Researcher: A phenylalanine on a loop of the target, an SMI1/KNR4 family (SUKH-1) protein from bacteria, offers its ring to both helices of a small binder.

The target sequence: MLDIKFIQFLDKKFDKVLPKYTEEYNSKFNELGFNKINSDFVEFWSKYNDEIKGKLGILYPFAYEIRDFDKSLTKILRKQLNLPIQYYSLFNFENEDFLFYDKDIDNVIFIKSNNIQKFLIDNYCDKKWDTFKDFLEYHLNYKK

The starting binder: MDKEEMLEMISIRLEYLMHDLREYSEAFKKDPDSEETPEMFRVVRRQAKIFLREFEVFVKDMEQ

Co-folded model of the target and the binder:
């Protein structure tokens, strides 16, 4: 769960969806097997339907990927790269680099395009955040 | 990503944009003063923005 001070920061910065759409997005996340380990990820992306501008550029609402996941960039990357199924893409294809959320452990990893094979073969990454919340705080330059 | 995959993603984005625009239009006709219509409009605008950025990536790749 995201803490109250961080939620207040997010509410001032980003547009929120109406509560009924939050429930719809929560249902979609549940269908994809997101669970209590992913609670911060699900809470954020089900509440804030906005452009998430930060240190890594602009992230677009992940909810757009889950409306028809079979046609998502994540599914394409699974086919093209044999990307393991725990990874979900937070970048769209305008970004040359990769930003993956690991559903199994709640971490986020950043991989430069020229290092993608090192990631797939040797588990190398250019930067890692132990939780989605840590990633958000970094991306948004949130001081705490 | 190769050109065929880019075109597929752009097509999917356009399908979402058309769907969201249709839903906004129907909601606006039913109740233009609903609290839902501003949110639906923002979704349409964001989808259009993403579509244009992804299309420009494809155009740039075609020029190479």
């Amino acid at each position: 769960m995201l803490d109250i001070k961080f939620i207040q920061f997010l509410d001032k910065k980003f547009d929120k969806v109406l509560p009924k759409y939050t429930e719809e997005y929560n249902s979609k996340f549940n269908e994809l097997g997101f669970n209590k380990i992913n609670s911060d990820f699900v809470e954020f992306w089900s509440k804030y339907n906005d452009e998430i501008k930060g240190k890594l550029g602009i992230l677009y609402p992940f909810a757009y990927e889950i409306r028809d996941f079979d046609k998502s960039l994540t599914k394409i990357l699974r086919k093209q790269l044999n990307l393991p199924i725990q990874y979900y893409s937070l970048f769209n294809f305008e970004n040359e680099d990769f930003l993956f959320y690991d559903k199994d452990i709640d971490n986020v990893i950043f991989i430069k395009s020229n290092n993608i094979q090192k990631f797939l073969i040797d588990n190398y990454c250019d930067k890692k955040w132990d939780t989605f919340k840590d990633f958000l705080e970094y991306h948004l330059n949130y001081k705490k | 990503m190769d050109k065929e995959e880019m075109l597929e993603m752009i097509s999917i984005r356009l399908e979402y944009l058309m769907h969201d625009l249709r839903e906004y239009s129907e909601a606006f006709k039913k109740d233009p003063d609903s609290e839902e219509t501003p949110e639906m409009f923002r979704v349409v605008r964001r989808q259009a923005k993403i579509f244009l950025r992804e299309f420009e990536v494809f155009v740039k790749d075609m020029e190479q």

Modeller: Every structure and outcome here is a computed prediction, and none is an assay measurement.

Researcher: The first binder mutation is p.Arg13Glu, in helix 1, where the arginine grazes target Glu65.

Modeller: Predicted binding is reduced. The mutant cannot be placed confidently, so its contacts are unknown, but an acid near Glu65 may be repelled.

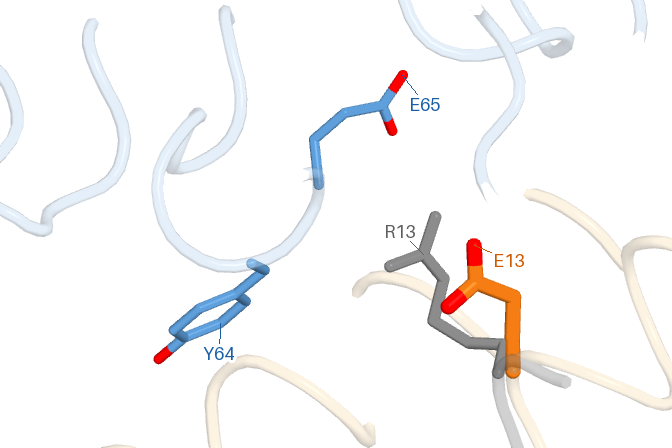
Binder p.Arg13Glu near target Tyr64 and Glu65, with the old side chain gray, the new one orange and target residues blue. These views use one predicted model apiece and draw its polar contacts as dashes; only those that persist from model to model count as bonds in the text.

Researcher: And p.Arg42Glu in helix 2? That arginine forms a salt bridge with target Asp15.

Modeller: It is predicted to weaken binding, so the starting design remains the running best. The pose is again uncertain; presumably an attraction to Asp15 becomes a repulsion.

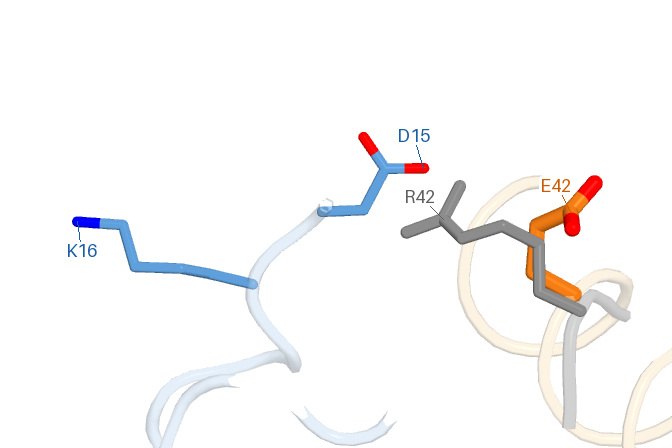
Binder p.Arg42Glu beside target Asp15 and Lys16.

Researcher: What about p.Met9Phe? The methionine, in helix 1, lies against target Leu73, Ile76 and Phe93.

Modeller: Predicted binding is essentially unchanged, and methionine stays. The ring meets the same partners, suggesting that this hydrophobic patch accepts either side chain.

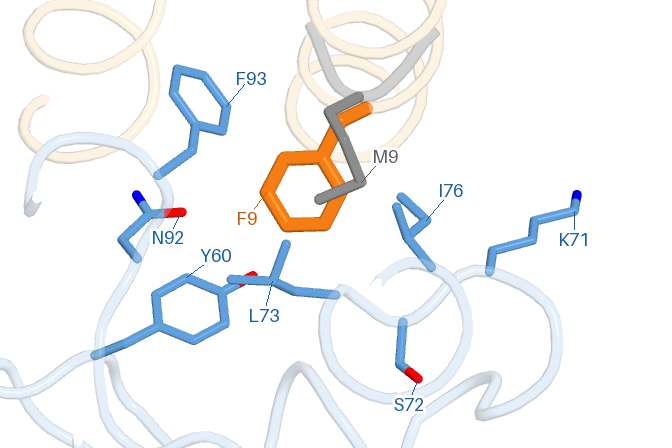
Binder p.Met9Phe with target residues including Leu73, Ile76 and Phe93.

Researcher: Earlier in that helix, p.Glu5Ala removes a glutamate that hydrogen-bonds to target Gln80.

Modeller: That is expected to enhance affinity, and the mutant becomes the running best. Alanine only brushes Ile76 and Gln80, while binder Met1 and Glu8 gain packing against target Leu73 and Ile76, respectively. A small, helix-favoring residue may let this end settle better.

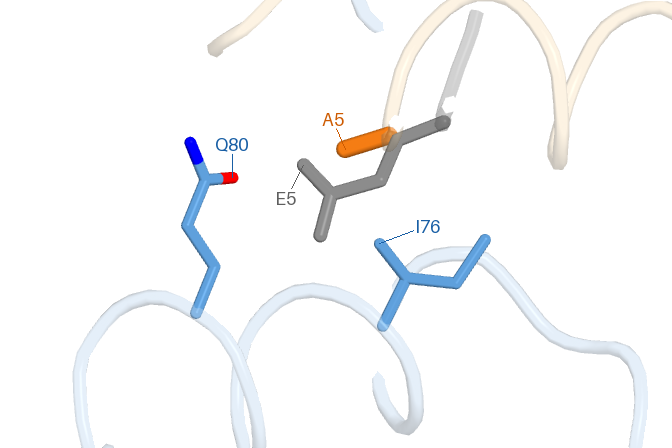
Binder p.Glu5Ala near target Ile76 and Gln80.

Researcher: Next is p.Ile50Val in helix 2, where isoleucine touches target Glu51, Tyr60 and Pro61.

Modeller: Little changes in predicted binding, so isoleucine is retained. Valine keeps Tyr60 and meets target Asn92 in place of the others, apparently an even exchange.

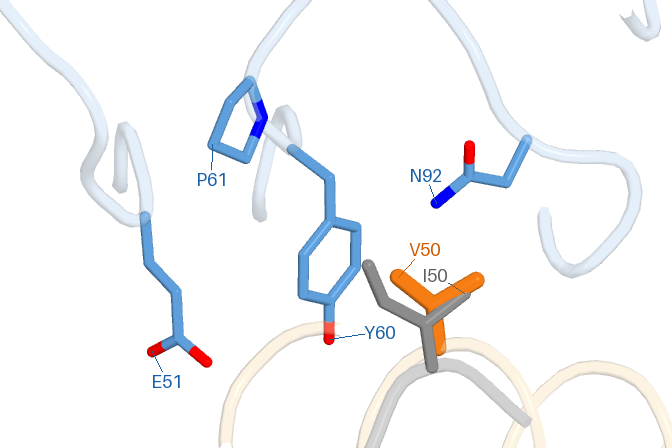
Binder p.Ile50Val among target Glu51, Tyr60, Pro61 and Asn92.

Researcher: How does p.Glu54Asp fare? The glutamate, a turn further along, rests on target Asn92 and Phe93.

Modeller: Expected affinity is about the same, and glutamate stays. Aspartate still touches Phe93 and hydrogen-bonds to Asn92, but lies near the like charge of target Glu94, which may cancel any benefit.

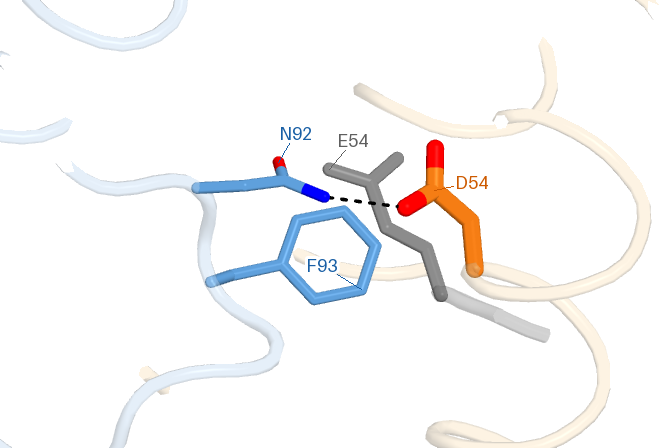
Binder p.Glu54Asp beside target Asn92 and Phe93.

Researcher: Now p.Asp2Ser, p.Tyr16Lys and p.Asp20Ser together. Asp2, in the opening loop, skims target Gln80. In helix 1, Tyr16 lightly touches target Arg67, Asp68 and Lys71, and Asp20 pairs with Arg67.

Modeller: The set leaves predicted binding unchanged and is not adopted. Ser2 hydrogen-bonds to Gln80, Lys16 bonds to the backbone of target Tyr64 and Lys71, and Ser20 has no lasting partner. The new bonds may offset the lost salt bridge.

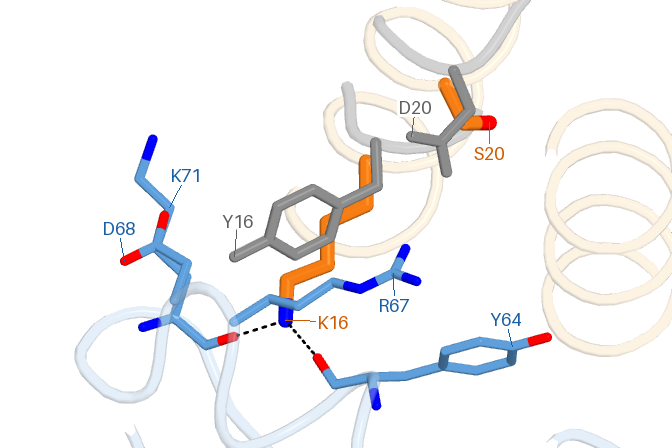
Binder p.Tyr16Lys and p.Asp20Ser near target Tyr64, Arg67, Asp68 and Lys71.

Researcher: What of p.Asp20Glu, p.Glu39Lys and p.Glu54Phe? Asp20 has that bridge to target Arg67, Glu39 in helix 2 lies on target Val17, Leu18 and Tyr21, and Glu54 on Asn92 and Phe93.

Modeller: Predicted binding is sharply reduced, and the running best stands. No reliable pose emerges, so neither the new contacts nor the mutation responsible can be identified.

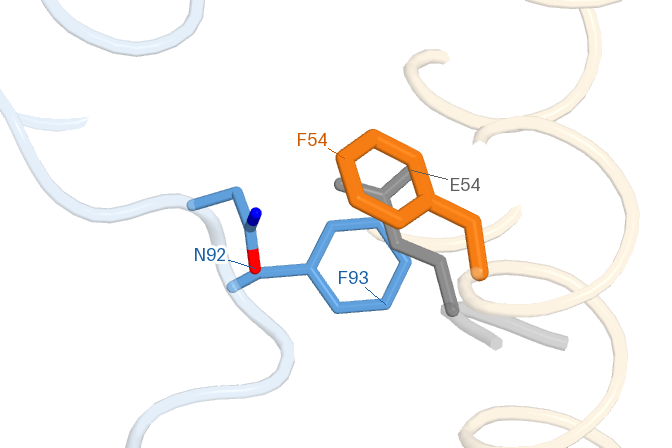
Binder p.Glu54Phe near target Asn92 and Phe93.

Researcher: Take p.Glu39Tyr alone, replacing the glutamate on target Val17, Leu18 and Tyr21.

Modeller: It is predicted to strengthen binding, giving a new running best. Tyrosine keeps those partners and adds a hydrogen bond to target Asn49. A ring probably suits this largely nonpolar surface better than a charge, while the hydroxyl serves its polar edge.

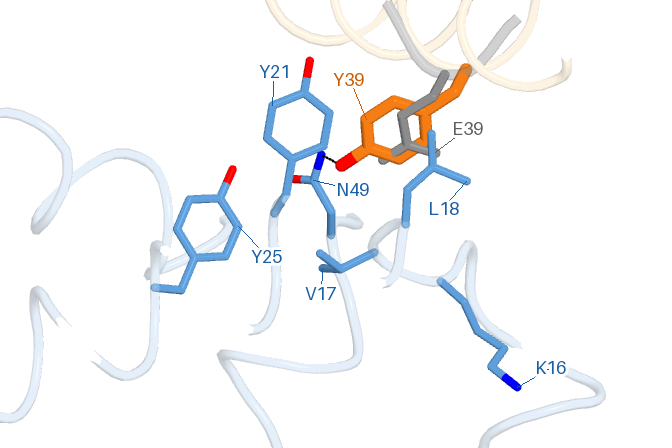
Binder p.Glu39Tyr with target residues including Val17, Leu18, Tyr21 and Asn49.

Researcher: And p.Asp2Ser by itself, where aspartate just reaches target Gln80?

Modeller: Predicted binding holds level, so it is not carried forward. Serine hydrogen-bonds to Gln80, but such a bond at a chain end probably gains little over bonding to water.

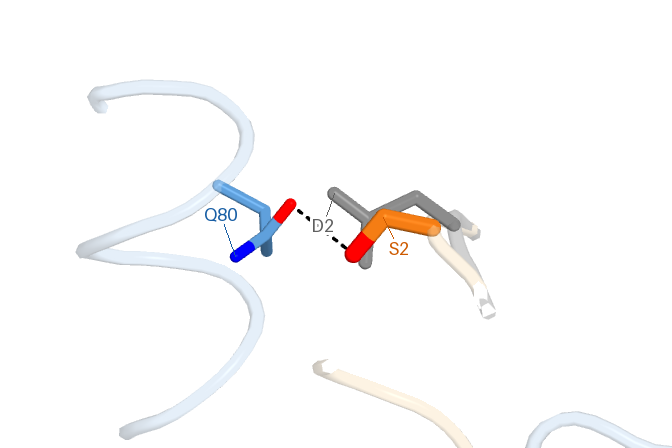
Binder p.Asp2Ser beside target Gln80.

Researcher: Consider p.Asp2Thr, p.Met40Trp and p.Phe58Tyr. Asp2 skims target Gln80; in helix 2, Met40 grazes target Tyr21 and Phe58 has no consistent target contact.

Modeller: Predicted binding is improved, and all three join the running best. Thr2 hydrogen-bonds to Gln80, Trp40 both packs against and hydrogen-bonds to Tyr21, and Tyr58 stays clear of the target. The larger aromatic contact is a plausible cause, but no mutant isolates it.

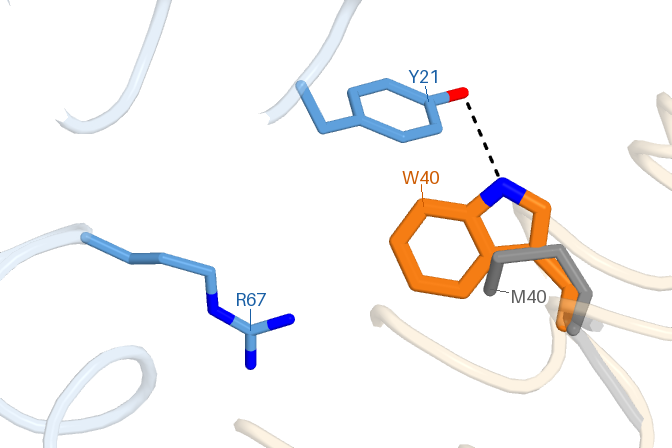
Binder p.Met40Trp near target Tyr21 and Arg67.

Researcher: Then p.Arg13Asn, p.Gln47Tyr and p.Glu54Phe? Arg13 now brushes target Tyr64 and Asn92, Gln47 in helix 2 rests on Tyr64, and Glu54 hydrogen-bonds to Asn92 while touching Phe93.

Modeller: They are expected to reduce affinity and are dropped. Asn13 hydrogen-bonds to target Tyr60, Tyr47 to target Asn49, and Phe54 spreads over target Tyr60, Asn92, Phe93 and Glu94. However, binder Tyr39 loses its bond to Asn49, and binder Glu8 its salt bridge to target Lys79. The new contacts may come at the expense of better ones.

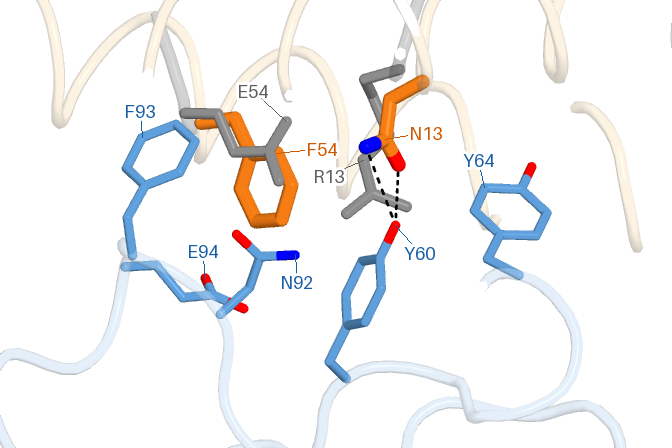
Binder p.Glu54Phe and p.Arg13Asn with target Tyr60, Tyr64, Asn92, Phe93 and Glu94.

Researcher: What happens with p.Gln47Phe, p.Glu54Arg and p.Val57Ala? Gln47 touches target Tyr64, Glu54 engages Asn92 and Phe93, and Val57, late in helix 2, covers Phe93 and Glu94.

Modeller: A large reduction in affinity is predicted, and none is kept. Phe47 stays on Tyr64, Arg54 keeps Phe93 without the Asn92 bond, and Ala57 loses its hold on the target. Thinner packing around Phe93 could be responsible, though the effects cannot be separated.

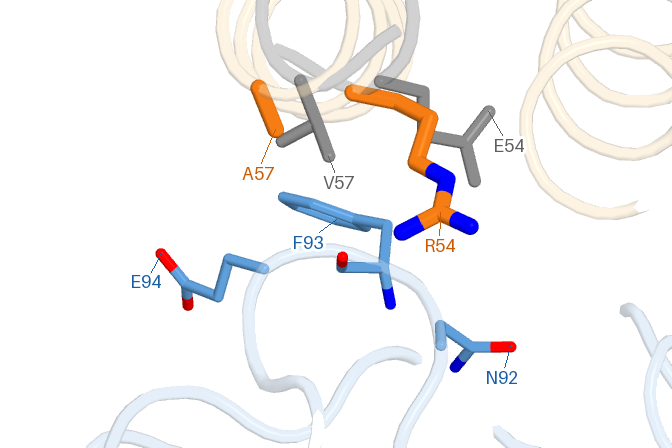
Binder p.Glu54Arg and p.Val57Ala near target Asn92, Phe93 and Glu94.

Researcher: How about p.Gln47Asp alone, changing the glutamine against target Tyr64?

Modeller: Predicted binding is much the same, so glutamine remains. Aspartate hydrogen-bonds to Tyr64 instead of packing on it, and either interaction seems adequate.

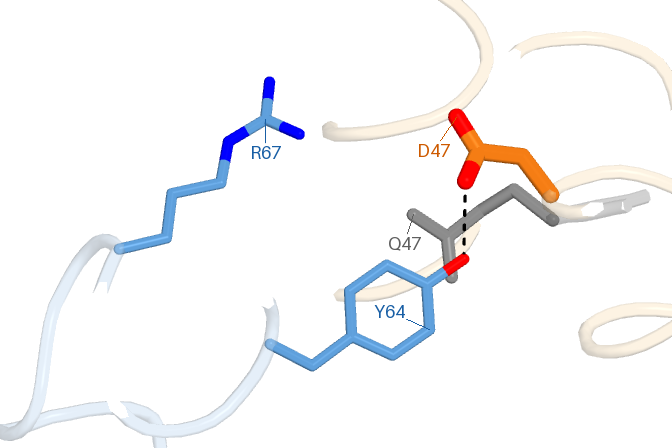
Binder p.Gln47Asp near target Tyr64 and Arg67.

Researcher: Now p.Met6Leu, p.Arg46Leu and p.Arg53Tyr. Met6, in helix 1, touches target Phe93. In helix 2, Arg46 forms salt bridges with target Asp15 and Asp50 and hydrogen-bonds to Asn49 and Tyr64, while Arg53 pairs with target Glu51 and Glu94.

Modeller: Expected affinity is about unchanged, and the running best stays. Leu6 slips out of contact, Tyr53 meets Phe93, and Leu46 packs against target Asn49, Asp50, Glu51, Tyr60, Pro61 and Tyr64. That packing may compensate for the lost salt bridges.

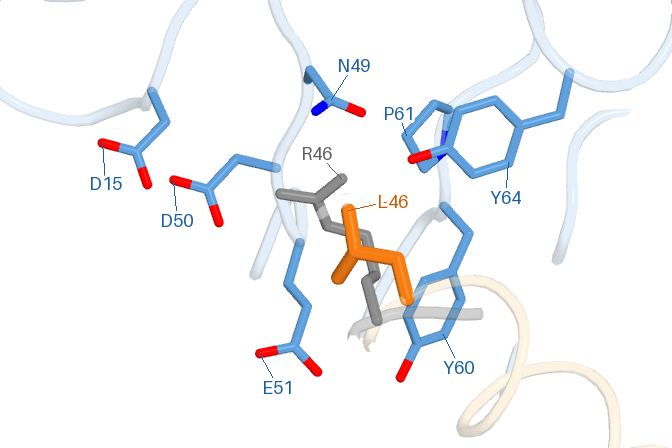
Binder p.Arg46Leu with target residues including Asp15, Asp50, Tyr60 and Tyr64.

Researcher: And p.Val43Thr, where the valine in helix 2 sits on target Tyr64?

Modeller: No real change in binding is predicted, and valine is kept. Similarly shaped threonine holds Tyr64 and adds a hydrogen bond to target Asn49, which may only repay the cost of taking its hydroxyl out of water.

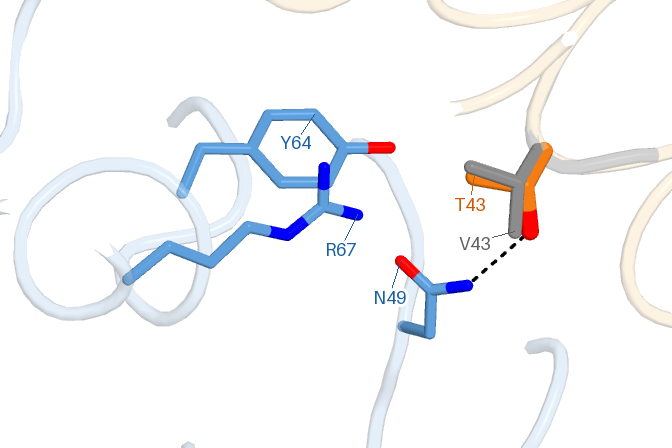
Binder p.Val43Thr near target Asn49, Tyr64 and Arg67.

Researcher: Which design is best overall?

Modeller: The one carrying p.Asp2Thr, p.Glu5Ala, p.Glu39Tyr, p.Met40Trp and p.Phe58Tyr. Its predicted binding is greatly improved over the start, and its interface is modelled with confidence.

Its sequence: MTKEAMLEMISIRLEYLMHDLREYSEAFKKDPDSEETPYWFRVVRRQAKIFLREFEVYVKDMEQ

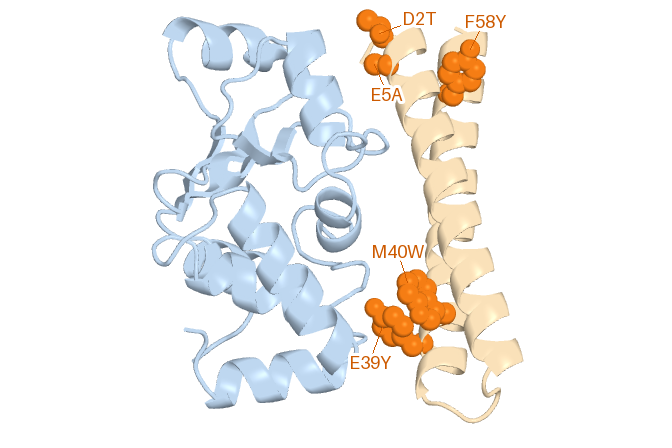
The final complex, with the target pale blue, the binder pale orange and side chains that differ from the start as orange spheres.

Researcher: So what does this target want from a binder?

Modeller: The predictions favor hydrophobic cover for target Phe93, supplied by binder Met1, Met6, Met9, Ile10 and Val57, with methionine or phenylalanine at position 9 also reaching Leu73 and Ile76. Nearby, alanine is preferred to glutamate at binder position 5. Around target Tyr21 they favor aromatics that can hydrogen-bond: binder Tyr39 and, less certainly, Trp40. Target Tyr60 and Tyr64 accept modest side chains at binder positions 43, 47 and 50, where extra hydrogen bonds bring no predicted gain.

They also favor keeping binder Arg42 opposite target Asp15, and an acid at binder position 54 beside Asn92. The salt bridges of binder Asp20, Arg46 and Arg53 appear replaceable when other contacts compensate. The predictions argue against glutamate at binder positions 13 and 42. More tentatively, since these come only in combinations, they discourage aromatics at 47, phenylalanine or arginine at 54, and shrinking Val57.